# A nanobody interface with a DUF2250 protein

The target was a DUF2250 domain-containing protein from Nanoarchaeota.

Target sequence: MKDEEIKLLAKLLSTDPDYLKIMEHLKIANVDYIKNINKYTKIDIDKIQKIILELLDLKIVEEVHLKTVKRTTARLKKQFQVRMHHTYYRLTNLGKLVYRYLRDSK

Starting nanobody, numbered sequentially along the chain: EVQLVESGGGLVQPGGSLTLSCAASGFTSPADLMAWYRQAPGKKRELVAYIFSDGLKAYMKSVKGRFTISRDNAKNSVYLQMNSLRAEDTAVYYCAAVDAEDDGLYWGQGTLVTVSS

Predicted structure:
């Protein structure tokens, strides 16, 4: 995608300030999940879900599958697998560029 | 004065098809980015698809494979071919355009699409 096209896409997203709020949070946090995004942005969970789905479709955001850490709880040899039950998201490289234009056009 | 005028909305049965058109006027050159949005009753306006003047385009997953966006730069017009329509596609559809020259975002008045038996 050309740089001018990234700027135009950012302008299109500027219609709702919640895009910038969510993308700014992800830029600062590096990676996060929807409930925590709600906690820090104060945007309704349903709206965050919708915006995240749109940003995924636009390839501005991507899912991050956190590594499963196998742990032994027996301290000796017991394996204990800690699973992350949240889907984590982060800005893609495109998303960082779009965020820059959104931030700077405010 | 820049104007965007949508047309082609109407009543259609589930599984049916419609073509929406949007004619843009008042631009000194073809708009760099054109898009379709929709707003269902009681919901926020949402992006459906966009297309750049060079033909680069994207679709929301909810419409991908059913809708096709296209444009005619000579007419400064954008189209949305909607196939396999569903009740959830019922909305007012809006044309949007972004002009890189003035960094302006422009909207049409909307055209109503109703998908009902």
């Amino acid at each position: 995608m050309k740089d001018e096209e990234i700027k135009l896409l950012a302008k299109l997203l500027s219609t709702d300030p919640d895009y910038l709020k969510i993308m700014e949070h992800l830029k600062i946090a590096n990676v996060d999940y929807i409930k925590n995004i709600n906690k820090y942005t104060k945007i309704d969970i349903d709206k965050i879900q919708k915006i995240i789905l749109e940003l995924l479709d636009l390839k501005i955001v991507e899912e991050v599958h956190l590594k499963t850490v196998k742990r032994t709880t027996a301290r000796l040899k017991k394996q204990f697998q800690v699973r992350m039950h949240h889907t984590y998201y982060r800005l893609t490289n495109l998303g960082k560029l779009v965020y820059r234009y959104l931030r700077d056009s405010k | 004065e820049v104007q965007l005028v949508e047309s082609g909305g109407g009543l259609v049965q589930p599984g049916g098809s419609l073509t929406l058109s949007c004619a843009a006027s008042g631009f000194t050159s073809p708009a760099d980015l054109m898009a379709w949005y929709r707003q269902a009753p009681g919901k926020k306006r949402e992006l459906v698809a966009y297309i750049f003047s060079d033909g680069l385009k994207a679709y929301m997953k909810s419409v991908k494979g059913r809708f096709t966006i296209s444009r005619d730069n000579a007419k400064n017009s954008v189209y949305l071919q909607m196939n396999s329509l569903r009740a959830e596609d019922t909305a007012v559809y809006y044309c949007a355009a972004v002009d890189a020259e003035d960094d302006g975002l422009y909207w049409g008045q909307g055209t109503l699409v109703t998908v009902s038996s």

All structures and changes in binding described here were predicted by computation rather than measured.

## The CDR loops and the target's first helix

The first mutant changed binder proline 30 to isoleucine and aspartate 54 to glycine. Pro30 had no steady partner, while Asp54 formed a salt bridge with target Lys2, close to target Glu5. With these edits, binding would probably be severely compromised, so the starting design remained the current lead. No reliable bound arrangement emerged. Both edits could have loosened their loops, since proline restrains a backbone and glycine frees it.

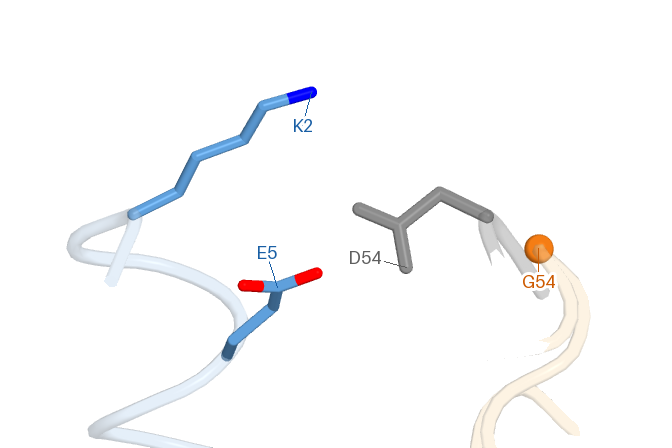
Binder aspartate 54 to glycine near target Lys2 and Glu5, with the old side chain gray, the new residue orange and target residues blue. Throughout, dashed lines are the polar contacts of just the one model drawn; a bond that most other predictions lack is treated as absent in the text.

Binder aspartate 32 to phenylalanine was paired with phenylalanine 52 to tyrosine. Both original residues lay against target Leu8, and Phe52 also met target Glu5. The mutant was predicted to be a far worse binder than the current lead. Its placement was uncertain, but added bulk around target Leu8 may have been responsible.

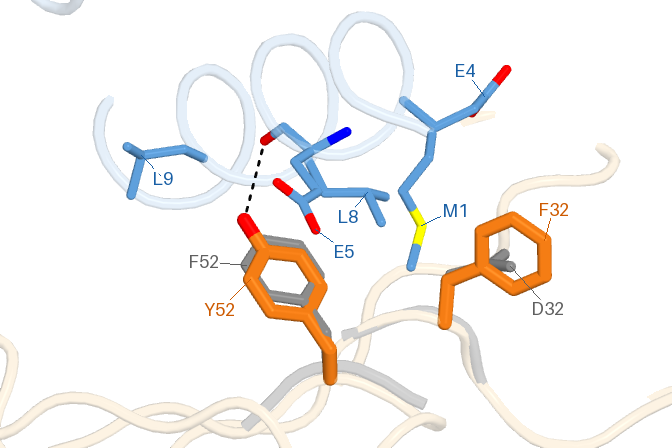
Binder phenylalanine 52 to tyrosine and aspartate 32 to phenylalanine, near target Glu5 and Leu8.

Next came binder leucine 33 to tryptophan, aspartate 54 to threonine and leucine 105 to tyrosine. Leu33 had touched target Leu8 and Leu12, Asp54 target Lys2, and Leu105 target Thr15. Checked in silico, this looked like a large downgrade. New contacts could not be assigned, though the aromatic rings may have overfilled spaces suited to leucine.

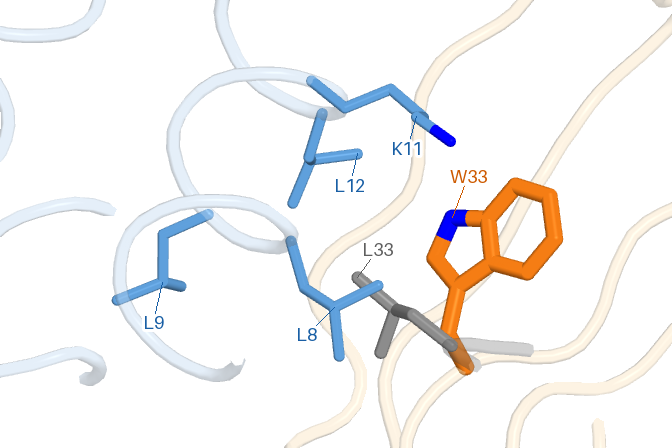
Binder leucine 33 to tryptophan, near target Leu8 and Leu12.

Another mutant combined binder leucine 33 to isoleucine, phenylalanine 52 to methionine and aspartate 103 to serine. The first two positions shared target Leu8, and Asp103 made a backbone hydrogen bond with target Lys11. Binding would probably suffer greatly from these edits. The complex was poorly defined; preserving hydrophobicity without preserving shape may have been insufficient.

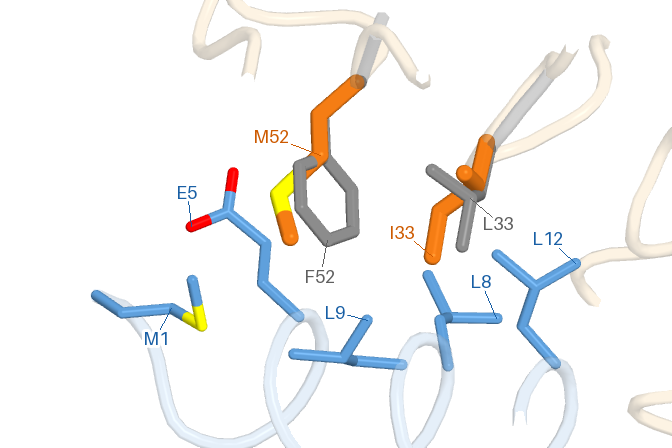
Binder leucine 33 to isoleucine and phenylalanine 52 to methionine, overlaid on the earlier pose near target Leu8 and Leu12.

Binder alanine 31 to phenylalanine, made alone, enlarged a CDR1 residue with no lasting target contact. The result was modelled as a worse binder than the current lead. It had no dependable pose, and contacts did not explain the loss.

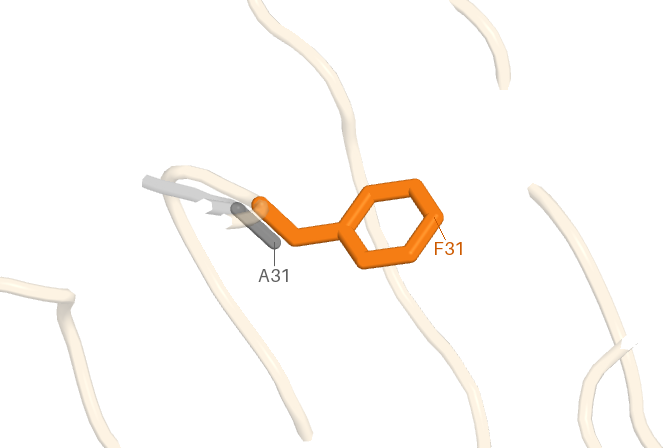
Binder alanine 31 to phenylalanine, with no target residue near enough to draw.

Binder leucine 33 to lysine came with valine 98 to isoleucine. Leu33 had covered target Leu8 and Leu12, and Val98 target Leu8 and Lys11. In silico, the pair looked like a steep downgrade. The geometry was unresolved, but burying a charge among leucines, near target Lys11, would plausibly be costly.

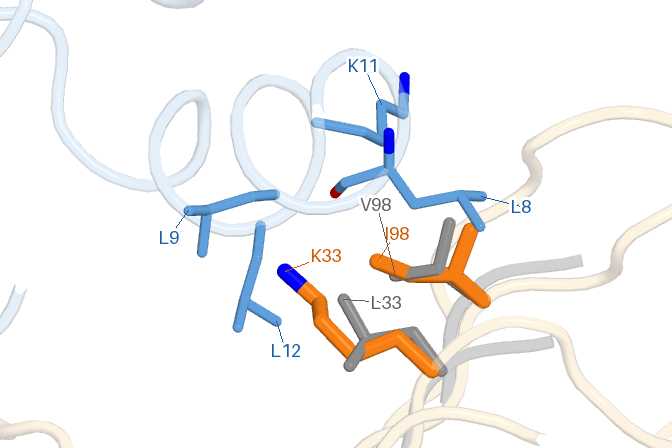
Binder leucine 33 to lysine and valine 98 to isoleucine, overlaid on the earlier pose near target Leu8, Lys11 and Leu12.

Binder leucine 105 to tyrosine was then tested alone, at the CDR3 contact with target Thr15. This edit would probably compromise binding badly. No convincing complex formed in the model, perhaps because a long, rigid ring fitted poorly there. This edit could therefore have sufficed to spoil the earlier triple mutant containing it.

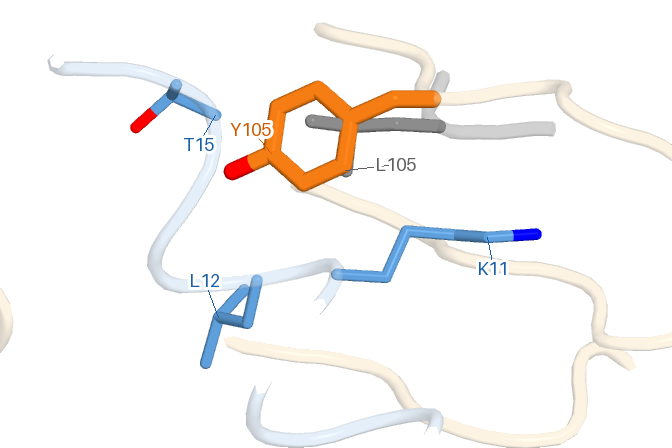
Binder leucine 105 to tyrosine, near target Lys11, Leu12 and Thr15.

## CDR2 and the target's leucine patch

Binder leucine 33 to tryptophan returned with tyrosine 50 to alanine and leucine 105 to isoleucine. Tyr50 had spanned target Leu9 and Leu58, while the two binder leucines met target Leu8, Leu12 and Thr15. This was a far worse predicted binder than the current lead. It could not be placed reliably; removing the Tyr50 ring may have left a hollow, although no edit was isolated.

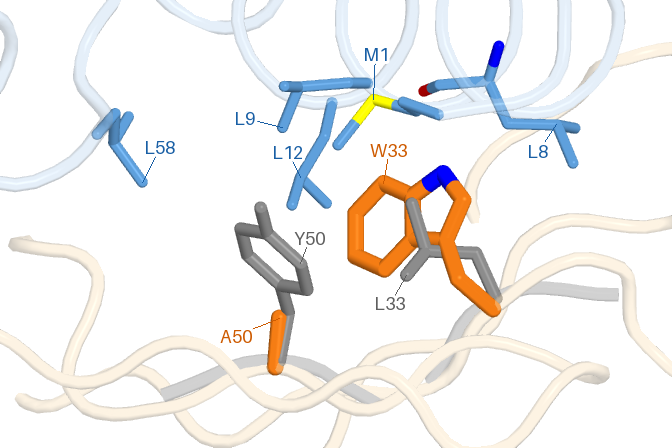
Binder leucine 33 to tryptophan and tyrosine 50 to alanine, overlaid on the earlier pose near target Leu8, Leu9, Leu12 and Leu58.

Binder tyrosine 50 to serine and phenylalanine 52 to glutamine replaced the rings covering target Glu5, Leu8, Leu9 and Leu58, while leucine 105 to phenylalanine altered the contact with target Thr15. Computationally, this looked like a major downgrade. No trustworthy contacts emerged, but polar side chains were presumably poor partners for the target's leucines.

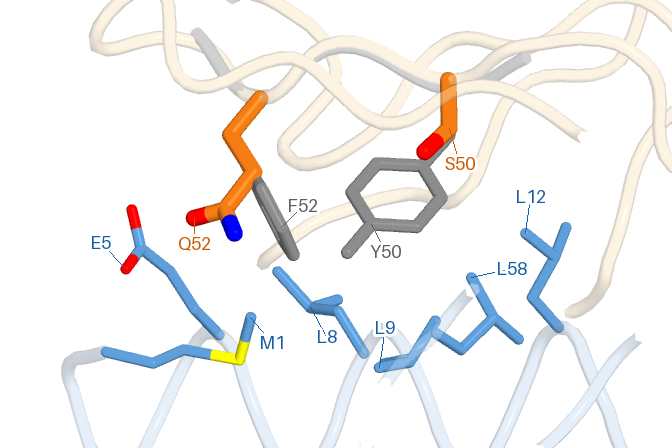
Binder phenylalanine 52 to glutamine and tyrosine 50 to serine, overlaid on the earlier pose near target Leu8, Leu9 and Leu58.

The next edits were binder leucine 33 to tyrosine, aspartate 54 to glutamate and leucine 56 to lysine. Leu33 had rested on target Leu8 and Leu12, Asp54 had paired with target Lys2, and Leu56 had touched target Met1. Together, they would probably weaken binding sharply. The pose was uncertain, with crowding at binder position 33 one possible cause.

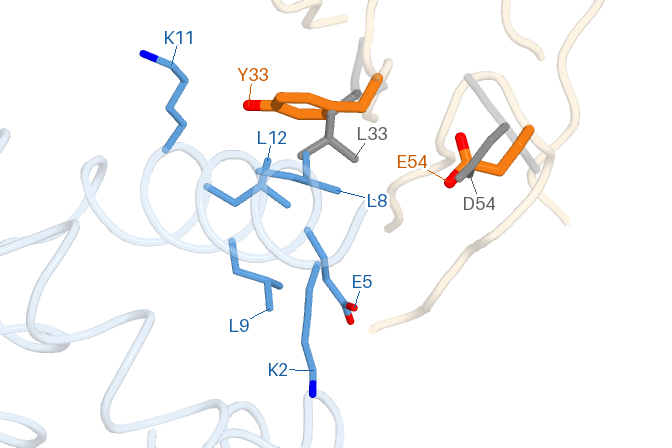
Binder leucine 33 to tyrosine and aspartate 54 to glutamate, near target Lys2, Glu5, Leu8 and Leu12.

Binder phenylalanine 52 to methionine, aspartate 54 to glutamate and valine 98 to glutamine altered two contacts with target Leu8 and the bridge to target Lys2. The mutant was computed to bind far worse than the current lead. Its contacts were undetermined, though a polar amide replacing valine may have disturbed the hydrophobic patch.

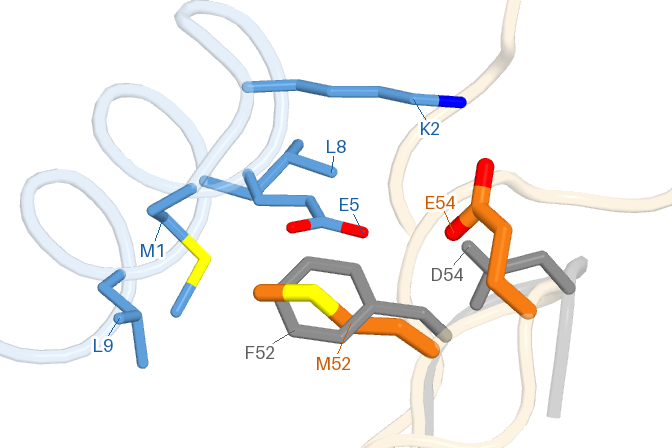
Binder phenylalanine 52 to methionine and aspartate 54 to glutamate, near target Lys2, Glu5 and Leu8.

Binder phenylalanine 52 to asparagine removed the ring beside target Glu5 and Leu8, and aspartate 103 to serine changed the partner of target Lys11. Checked in silico, the pair looked like a downgrade. No clear binding mode appeared, and lost hydrophobic cover was a plausible reason.

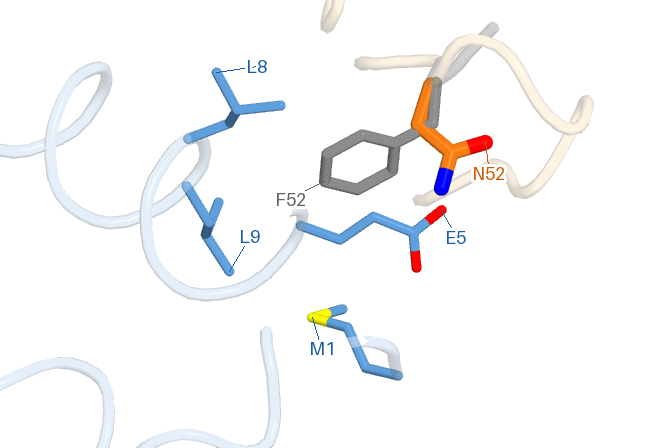
Binder phenylalanine 52 to asparagine, overlaid on the earlier pose near target Glu5 and Leu8.

## Around target Leu58, Leu8 and Glu5

Binder alanine 58 to leucine was combined with alanine 100 to glycine and glycine 104 to leucine. Ala100 had grazed target Glu4 and Leu8, and the others had no steady partners. With these edits, binding would probably be improved, and the mutant became the current lead.

Binder Leu58 now nestled against target Leu58, while Gly100 and Leu104 only brushed target Leu8 and Lys11, respectively. Binder Asp103 gained a salt bridge to target Lys7, and binder Ala35 and Tyr37 lost their packing against target Leu12. The new leucine pairing may have extended the hydrophobic interface, but the three edits could not be separated.

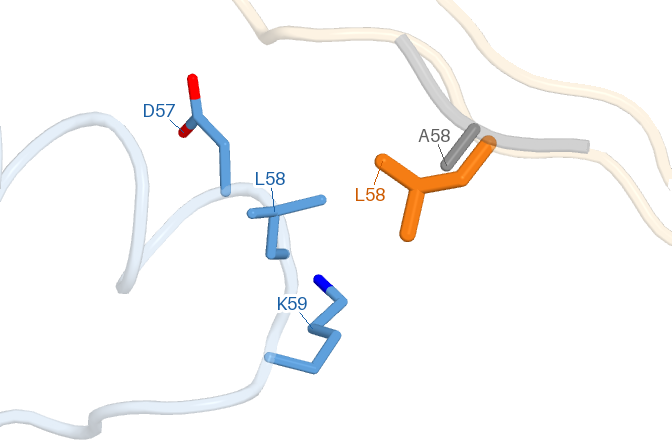
Binder alanine 58 to leucine, near target Asp57, Leu58 and Lys59.

On that background came binder aspartate 32 to methionine, phenylalanine 52 to valine and leucine 104 to glutamate. The first two positions flanked target Leu8, and the third skimmed target Lys11. The mutant was a far worse predicted binder than the current lead. It lacked a credible pose; valine may have been too short to replace the ring.

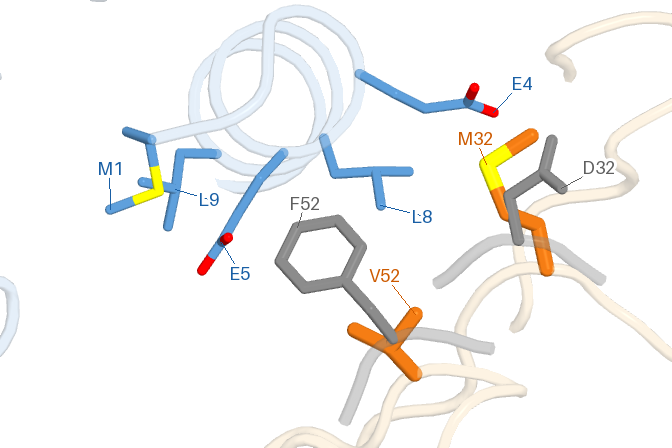
Binder phenylalanine 52 to valine and aspartate 32 to methionine, near target Glu5 and Leu8.

Binder alanine 31 to phenylalanine was then joined by leucine 56 to lysine. Ala31 still had no regular partner, and Leu56 lay against target Met1. In silico, this looked like an upgrade, and both edits entered the current lead.

Binder Lys56 formed a salt bridge with target Glu5, while Phe31 found no steady contact. Binder Ala35 again met target Leu12, and hydrogen bonds involving backbone atoms linked binder Tyr37 to target Leu12 and binder Leu47 to target Glu54. The bridges to target Lys2 and Lys7 disappeared. A positive charge may have eased repulsion between binder Asp54 and target Glu5. Both edits had appeared in poorer mutants, so their value apparently depended on context.

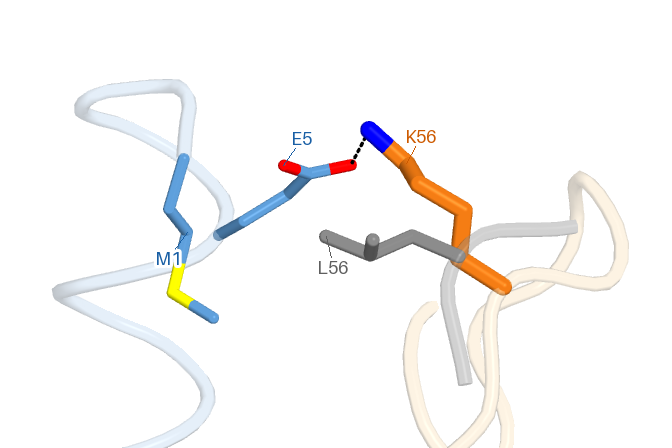
Binder leucine 56 to lysine, near target Met1 and Glu5.

Binder aspartate 32 to isoleucine and phenylalanine 52 to threonine changed two neighbors of target Leu8, while leucine 105 to methionine changed a residue now touching target Lys11 and Thr15. These edits would probably compromise binding, and they were not kept. Ile32 still met target Leu8, Thr52 scarcely reached it, and Met105 shifted to target Leu12. Binder Tyr37 and Leu47 gained packing, but binder Ala35 lost target Leu12 and binder Tyr50 lost target Leu58, suggesting that the interface had settled into a poorer fit.

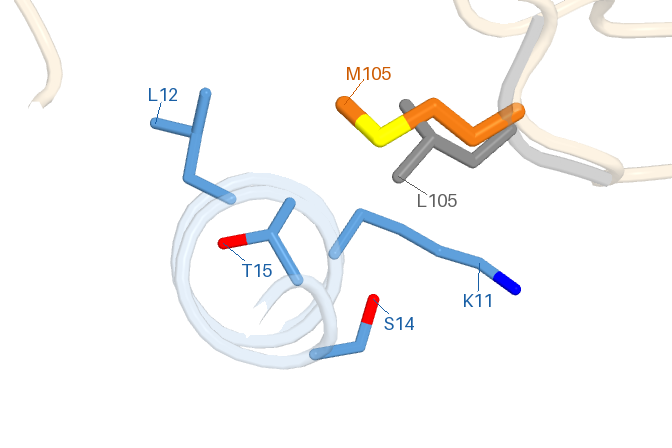
Binder leucine 105 to methionine, near target Lys11, Leu12 and Thr15.

Binder aspartate 54 to glycine, lysine 56 to serine and lysine 57 to threonine were made together. Asp54 had sat near target Glu5, Lys56 had bridged to it, and Lys57 had no stable contact. The mutant was expected to bind far worse than the current lead. None of the replacements engaged the target steadily. The lost salt bridge likely mattered, although glycine may also have loosened CDR2.

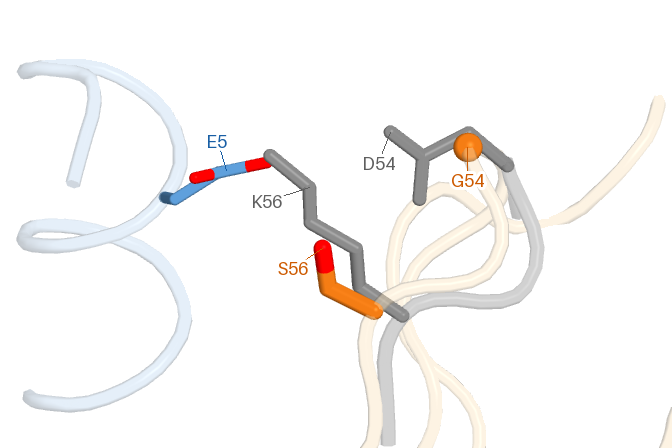
Binder lysine 56 to serine and aspartate 54 to glycine, near target Glu5.

## CDR3 and target Lys11

Binder aspartate 102 to arginine reversed the charge of a residue with no persistent target contact. Checked in silico, it looked like a large upgrade and joined the current lead. Arg102 had no steady partner either, but binder Asp103 gained a salt bridge to target Lys11, while binder Tyr37 lost its hydrogen bond to target Leu12. The benefit was presumably indirect, perhaps reflecting less repulsion within the acidic CDR3 loop.

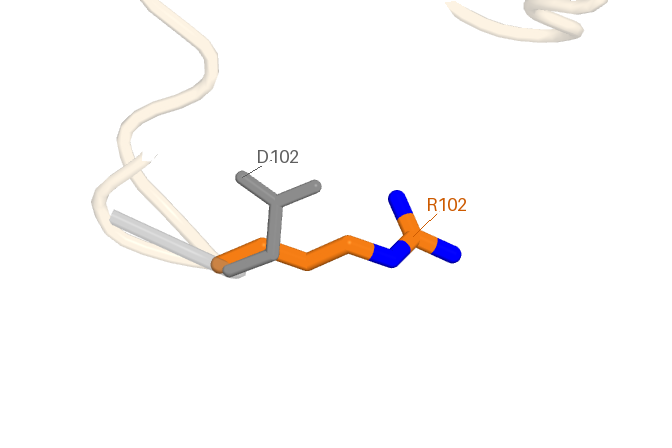
Binder aspartate 102 to arginine, with no target residue near enough to draw.

Binder aspartate 103 to glutamine neutralized a residue that held target Lys11 through packing, a backbone hydrogen bond and that salt bridge. Binding would probably be about unchanged, and the current lead was retained. Gln103 kept the backbone bond and leaned against target Lys7. The salt bridge thus seemed replaceable, and was unlikely by itself to explain the gain from binder Arg102.

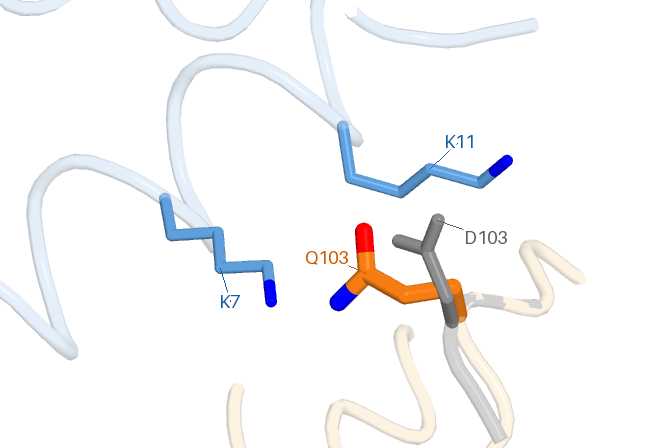
Binder aspartate 103 to glutamine, near target Lys7 and Lys11.

## The whole interface

The best design, predicted to bind far better than the start, carried alanine 31 to phenylalanine, leucine 56 to lysine, alanine 58 to leucine, alanine 100 to glycine, aspartate 102 to arginine and glycine 104 to leucine. Its interface was modelled with confidence.

Final nanobody: EVQLVESGGGLVQPGGSLTLSCAASGFTSPFDLMAWYRQAPGKKRELVAYIFSDGKKLYMKSVKGRFTISRDNAKNSVYLQMNSLRAEDTAVYYCAAVDGERDLLYWGQGTLVTVSS

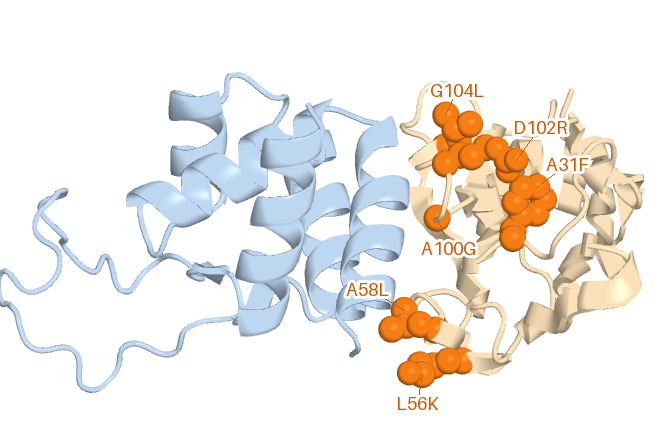
The final complex, with the target pale blue, the binder pale orange and side chains differing from the start as orange spheres.

The predictions favored preserving the hydrophobic center. Binder Leu33, Tyr50, Phe52 and Val98 covered target Leu8, Leu9, Leu12 and Leu58, while binder Leu105 and Trp107 met target Thr15. Aliphatic side chains seemed suited to binder positions 33, 98 and 105, and the original rings to 50 and 52. The unedited framework residues Lys44, Leu47, Met60 and Lys61 held the target helix bearing Glu54, Asp57 and Leu58.

Predicted gains came at the binder's rim: leucine at 58 facing target Leu58 and lysine at 56 facing target Glu5, each introduced with other edits, and arginine at 102, the only gain traced to one edit. Position 103 accepted aspartate or glutamine with its backbone bond intact. The predictions argued against tyrosine at 105 and against stripping the charges from CDR2. Every mutant that replaced binder Leu33, Tyr50, Phe52 or Val98 also fared worse, always with accompanying edits, which suggested avoiding bulk or charge at 33 and small or polar residues in place of the rings.